The target is a bacterial DUF2087 domain-containing protein.

Target sequence: MPTLTLVPENWEQDFAYQRVRHLIKERFRRDTLPDLNALLFLIGVQELGRWQADFTKEEKRDLMHVAVCRLLAEDGHYRFLGRDDDGWPHYELTSKIPPTDLKGQEELLKEKIIAYFGDLEAEEGFIG

Starting binder sequence: SNEIEEMALFGLKIFAKFYRETKKQDPEMTFEEILEEAAEKFKPFFTEEERELFKKLARERMQ

This is the structural model for those sequences.
Amino acid sequence: MPTLTLVPENWEQDFAYQRVRHLIKERFRRDTLPDLNALLFLIGVQELGRWQADFTKEEKRDLMHVAVCRLLAEDGHYRFLGRDDDGWPHYELTSKIPPTDLKGQEELLKEKIIAYFGDLEAEEGFIG
Amino acid sequence: SNEIEEMALFGLKIFAKFYRETKKQDPEMTFEEILEEAAEKFKPFFTEEERELFKKLARERMQ
Repeated sequence: MPTLTLVPENWEQDFAYQRVRHLIKERFRRDTLPDLNALLFLIGVQELGRWQADFTKEEKRDLMHVAVCRLLAEDGHYRFLGRDDDGWPHYELTSKIPPTDLKGQEELLKEKIIAYFGDLEAEEGFIG
Repeated sequence: SNEIEEMALFGLKIFAKFYRETKKQDPEMTFEEILEEAAEKFKPFFTEEERELFKKLARERMQ
């Protein structure tokens, strides 16, 4: 069989990401597969360290931002500054510029999400 | 309950892109040749049941 030369560069990531979406759907007993924003929200909640049924729209947006900072800190794009009196983690942007285009940002975030939930599952402390 | 079907359908989405690009580059490759190549390349990412369902769905819907 001749080898095809047109294999999508990120198909391994695409399959791995899809597996994470199924893991999270099952662990949180969701009706639908979580999208990127839902996964970021869940990471934000994990990093905050407390679960609430009633996060406001603003709090959900802030939690997604916390998640982005946490994930991109793995490559040095953000630096953790500590937690405020309410327990919220804070980050600052470093001089190491992350991808600025939307597609590059999503691909990087998917890579970090796959790693985040893989590490978390191995620790047996995954909140669900 | 339906993870097998959902993974197979996800594979079908990836295969659609793979098929289109392969046909651009090699118009003479048949559907079945492209499908078998994709199924072999997807093997590490599927259970056997998912892989067989993926192939079945591809033949039913895209051939």

All structures and outcomes described here are predicted by computation, and none has been checked by experiment.

Q: The starting design is the first template, meaning the best design so far. Its E3, in helix 1, forms a salt bridge with target R19, touches H22 and lies near the like-charged E26, while its F42, in helix 2, rests on target W11 and F15. What do E3H and F42L do together?

A: The variant underperforms in silico, and both mutations are dropped. It cannot be placed reliably on the target. Losing the charge pair or shrinking the aromatic contact could be responsible, but the trial does not separate them.

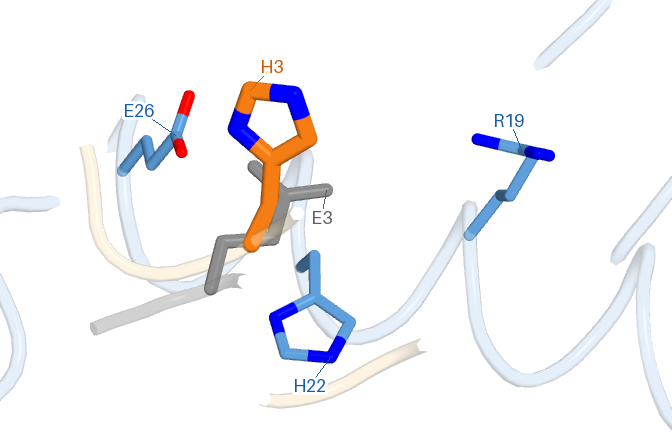
E3H is shown with the old side chain in gray, the new one in orange and target R19, H22 and E26 in blue. Throughout, dashed lines are the polar contacts of just the one model drawn; the text counts only contacts that most of the models share.

Q: Binder E50, in helix 3, also forms a salt bridge with target R19. How does E50F fare?

A: It is expected to be a weaker binder, so the template keeps E50. No dependable binding arrangement emerges. Phenylalanine has no negative charge to offer the arginine, which is the likely cost.

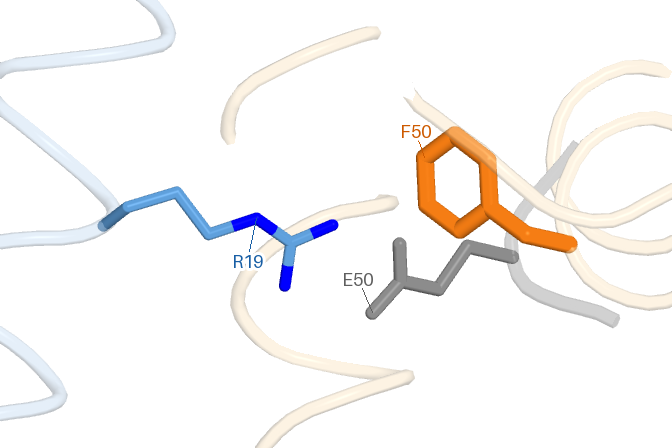
E50F appears beside target R19, with the variant laid onto the earlier design's pose.

Q: Binder M7, in helix 1, lies against target Q18, R19 and H22. What is the effect of M7K?

A: This mutation underperforms in silico and is set aside, with its new contacts uncertain. Methionine can nestle against the nonpolar parts of these polar side chains, whereas lysine would bring a positive charge close to target R19, probably an unfavorable pairing.

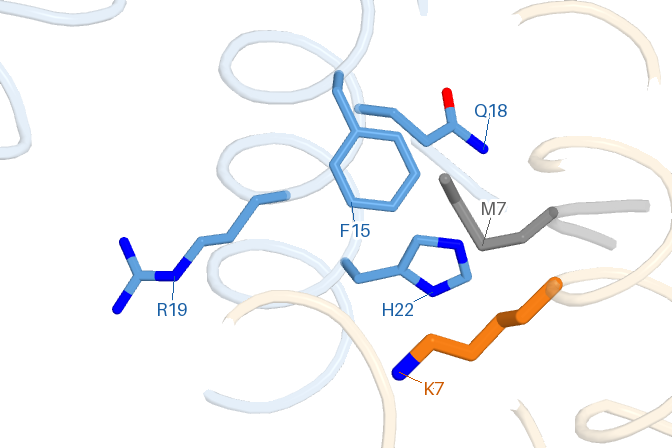
M7K is drawn with target F15, Q18, R19 and H22.

Q: The ring of binder F10, in helix 1, meets target D14, F15 and Q18. What happens when F10Y adds a hydroxyl?

A: A weaker binder is expected, and F10 stays. The modelled complex is too uncertain to show why. One possibility is that the hydroxyl lacks room or a hydrogen-bond partner where the ring meets the target helix.

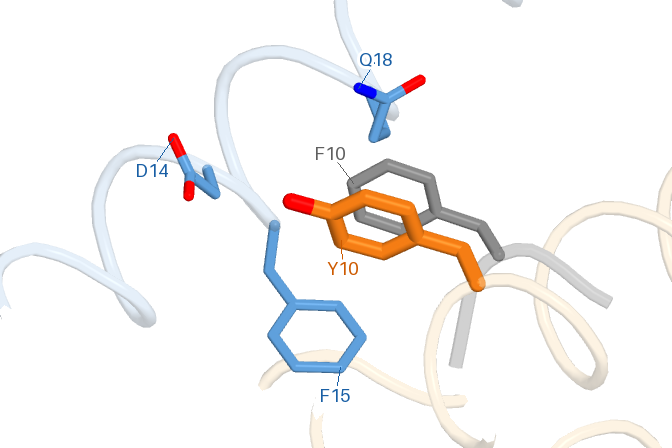
F10Y is shown with target D14, F15 and Q18.

Q: Binder K17, in helix 1, has no consistent contact with the target. What comes of K17A?

A: The variant outperforms in silico and becomes the template. A17 sits against target V7, binder E21 also reaches V7, and binder I14 gains a contact with target P8. Removing a long, charged side chain seems to let this nonpolar stretch of target loop settle against the helix.

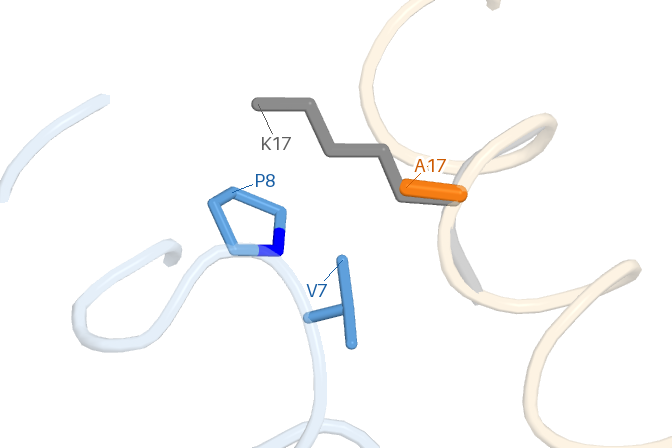
K17A appears with target V7 and P8, with the old binder laid onto the new pose.

Q: Binder T22, in helix 1, makes no lasting target contact, and binder M29, in the following loop, touches target M1. How do T22F and M29Y fare as a pair?

A: The result is expected to be a stronger binder, and both mutations enter the template. Neither new side chain holds a steady contact. Binder F18 shifts from target L4 to V7 and W11, while binder I14 leaves target P8. The benefit may be indirect, and neither mutation can be credited alone.

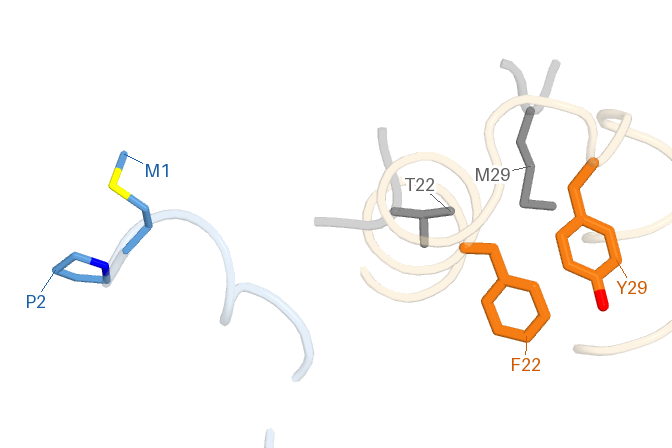
M29Y and T22F are drawn with target M1 and P2.

Q: Binder F10 rests on target D14, F15 and Q18, and binder K41, in helix 2, lies along target W11. What follows from F10H with K41T?

A: Together they underperform in silico, leaving the template unchanged. H10 keeps target D14 and Q18 but loses F15, and T41 touches target L4 and W11. Binder F18 trades target W11 for L4, while binder F22 and Y29 reach target P2 and the M1 backbone, respectively. Taken with F10Y, this suggests that position 10 prefers a wholly nonpolar ring, although K41T may share the blame.

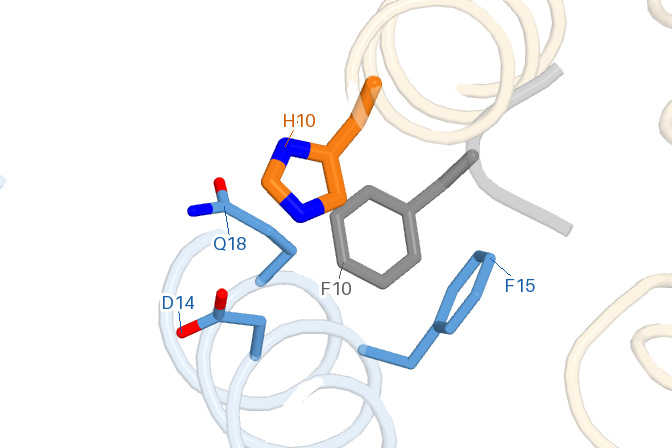
F10H is shown with target D14, F15 and Q18.

Q: Binder F46, in the loop after helix 2, leans on target F15. What does F46L do?

A: It outperforms the template in silico and is carried forward. L46 still touches target F15, so the contacts offer no clear explanation. The smaller hydrophobic side chain may simply fit more comfortably.

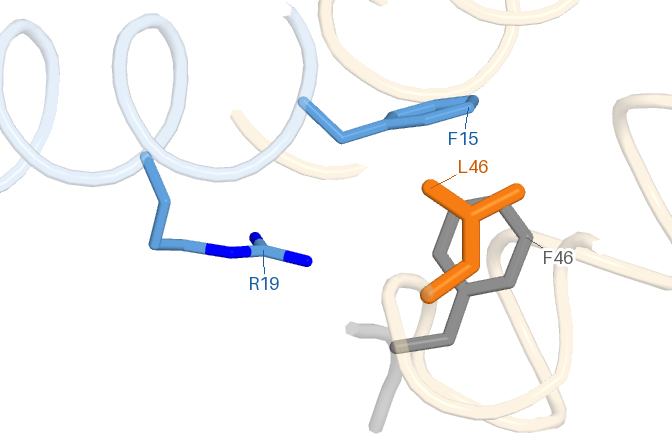
F46L appears with target F15 and R19.

Q: Binder E50 pairs its charge with target R19. What happens when E50G removes the side chain?

A: The variant is expected to be a weaker binder and is not kept. G50 has no persistent contact, and binder E3 loses its own salt bridge to R19. Binder M7 and F45 gain contacts with target F15 and A16, respectively, but binder F18 slips off target W11. As with E50F, the likely lesson is that R19 needs an acidic partner here. Glycine may also loosen helix 3.

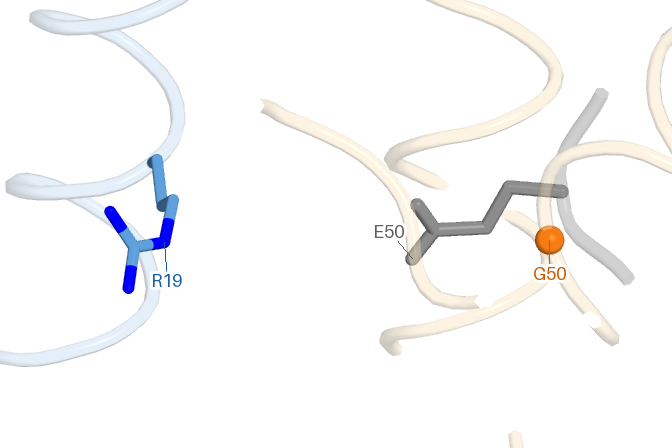
E50G is drawn with target R19.

Q: Binder E6, in helix 1, lies against target H22 and hydrogen-bonds to it. How does the charge reversal E6K turn out?

A: It underperforms by a wide margin in silico, so E6 stays. K6 still touches H22, but the hydrogen bond is gone. Binder E3 also swaps its salt bridge from target R19 to K25 and forms a hydrogen bond to H22. A lysine probably suits this basic part of the target poorly and upsets the neighboring charge pairs.

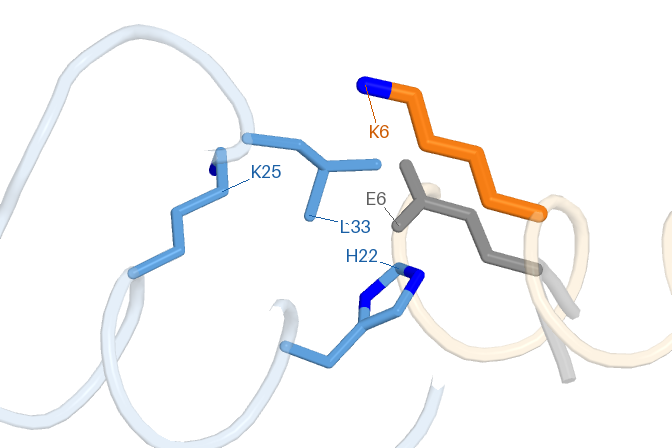
E6K is shown with target H22, K25 and L33.

Q: Binder L46 sits against target F15. What is the outcome of L46W?

A: A much weaker binder is expected, and the template retains leucine. The variant finds no convincing position on the target. Since leucine also ranks above phenylalanine, the site seems to have limited room, which the bulky indole would exceed.

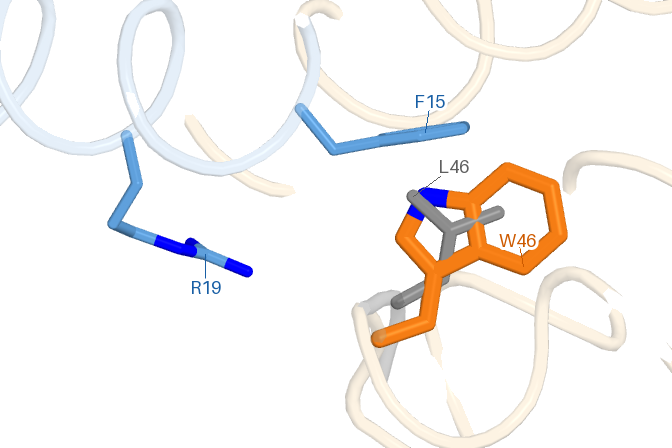
L46W appears with target F15 and R19.

Q: Binder G11, in helix 1, only grazes target F15, while binder F42 contacts target W11 and F15. What do G11P and F42M do in combination?

A: In silico the pair underperforms severely and is discarded. Its contacts cannot be predicted with confidence. Proline in mid-helix probably distorts a major part of the binding surface, though losing the F42 ring may contribute too.

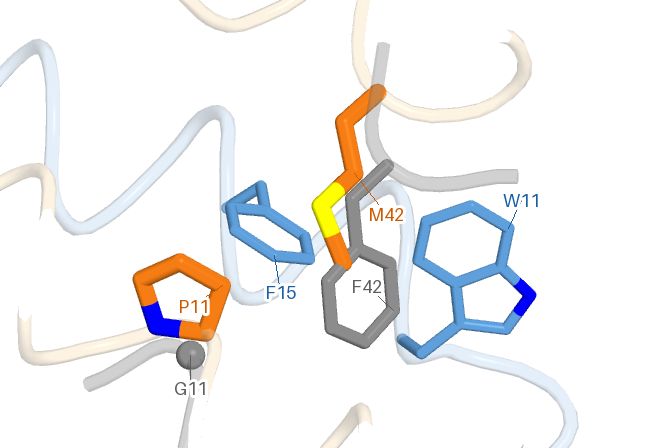
F42M and G11P are drawn with target W11 and F15.

Q: Binder E6 hydrogen-bonds to target H22, and binder L46 touches target F15. How does a trial of E6A with L46I go?

A: This variant is expected to be a weaker binder, and neither mutation is kept. I46 maintains the F15 contact, whereas A6 merely brushes H22, and binder E33 loses touch with target M1. The missing hydrogen bond is a plausible cause, consistent with E6K, but isoleucine's different branching could also matter.

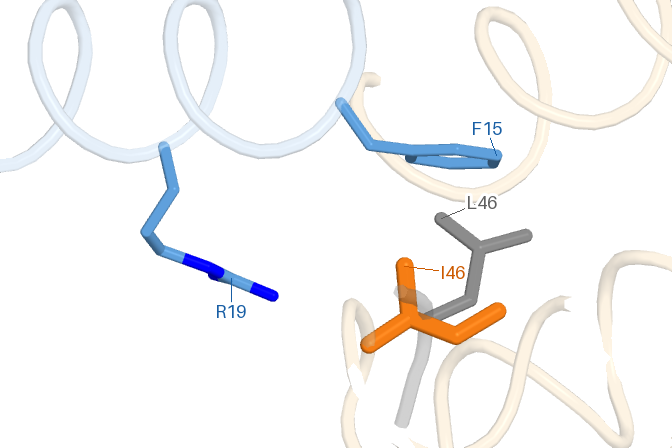
L46I is shown with target F15 and R19.

Q: In the template, binder F18 in helix 1 rests on target W11. What does F18L change?

A: It performs about the same in silico, so the template stands. L18 contacts target L4 instead. Elsewhere, binder E6 gains a salt bridge to target K25 but no longer lies against H22, and binder A17 leaves target P8. Gains and losses may roughly cancel.

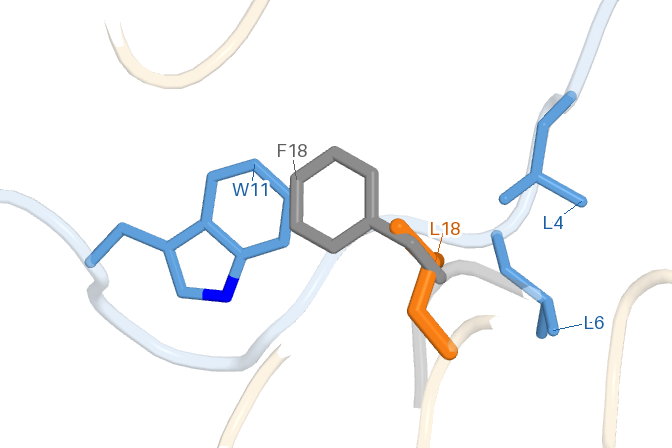
F18L appears with target L4, L6 and W11.

Q: Binder G11 makes only glancing contact with target F15. What does the added methyl of G11A do?

A: Binding is expected to be about as strong as before, and the mutation is not adopted. A11 makes fuller contact with F15, but binder I14 loses target W11 and binder A17 loses target P8. There appears to be room for a methyl group, with no net benefit.

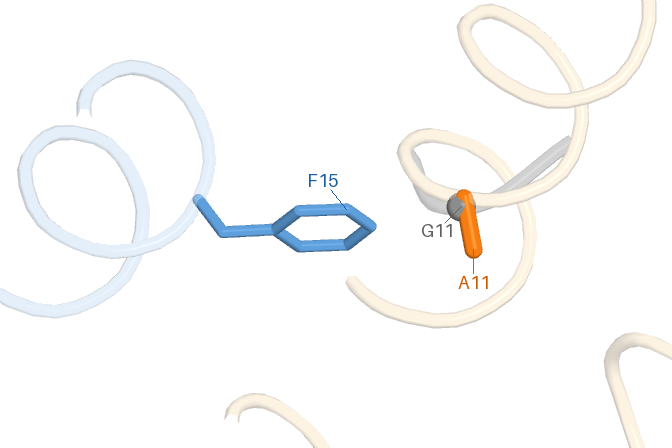
G11A is drawn with target F15.

Q: Binder Q25, at the end of helix 1, touches target L4. How does Q25E compare?

A: The variant runs about level with the template in silico, and Q25 remains. E25 contacts target L6, while binder K41 moves from target W11 to L4. The new charge forms no salt bridge with the target, which may be why it matters little.

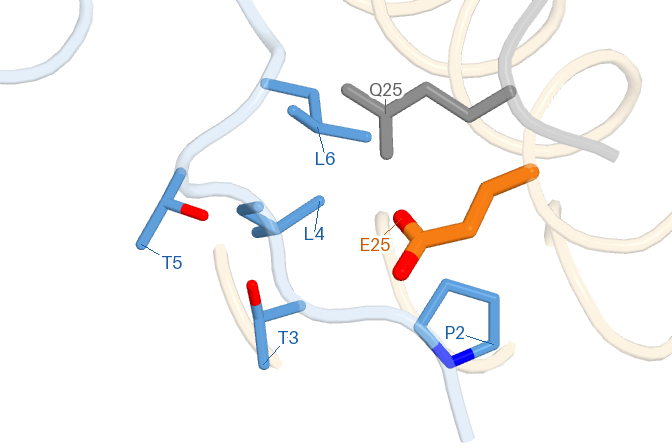
Q25E is shown with target P2, T3, L4, T5 and L6.

Q: On helix 1, binder F18 lies against target W11, and binder F22 now touches target L4. What happens with F18M and F22T?

A: The pair outperforms in silico and is taken into the template. M18 spans target L4, L6, V7 and W11, while T22, the starting residue restored, keeps the L4 contact and hydrogen-bonds to the backbone of target T5. Binder E21 gains target T5 and V7, and binder I14 moves from target W11 to P8. A flexible methionine and a small hydroxyl-bearing neighbor may follow this loop better than two rigid rings, though their separate contributions are unknown.

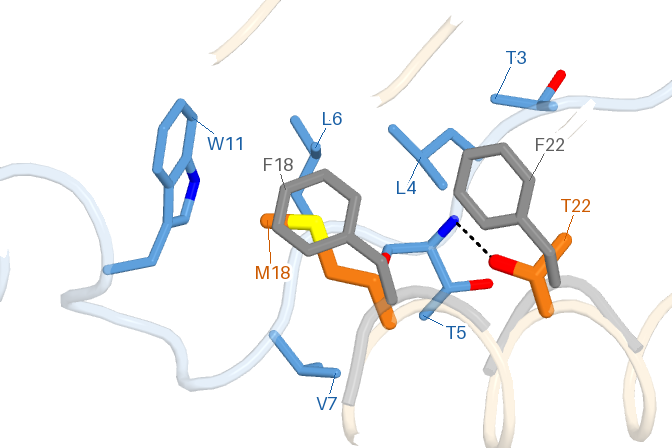
F18M and F22T appear with target T3, L4, T5, L6, V7 and W11.

This design is the best overall. It carries K17A, F18M, M29Y and F46L, has a confidently predicted interface, and is expected to be a much stronger binder than the starting design.

Final binder sequence: SNEIEEMALFGLKIFAAMYRETKKQDPEYTFEEILEEAAEKFKPFLTEEERELFKKLARERMQ

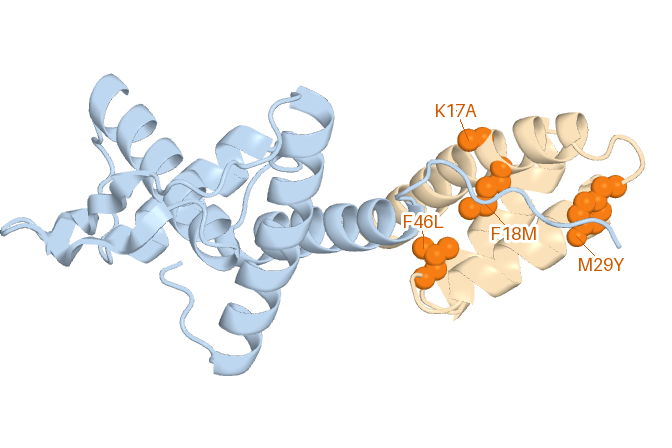
The whole final complex shows the target in pale blue, the binder in pale orange and the side chains that differ from the start as orange spheres.

Against this target, the predictions favor acidic residues facing its basic helical patch. Binder E3 and E50 pair with target R19, binder E6 hydrogen-bonds to target H22, and the uncharged binder M7 lies alongside. Around target W11 and F15 they favor hydrophobic side chains: binder F10, F42 and F45 supply aromatic contacts, and leucine is preferred at binder position 46. Along the target loop from L4 to P8, they favor a small alanine at binder position 17 and a flexible methionine at 18, combined with a threonine at 22 that can bond to the backbone.

The predictions argue against lysine at binder positions 6, 7 and 17, removing the acid at 50, a more polar ring at 10 and a bulky ring at 46. Position 11 accepts glycine or alanine, but proline there is probably best avoided.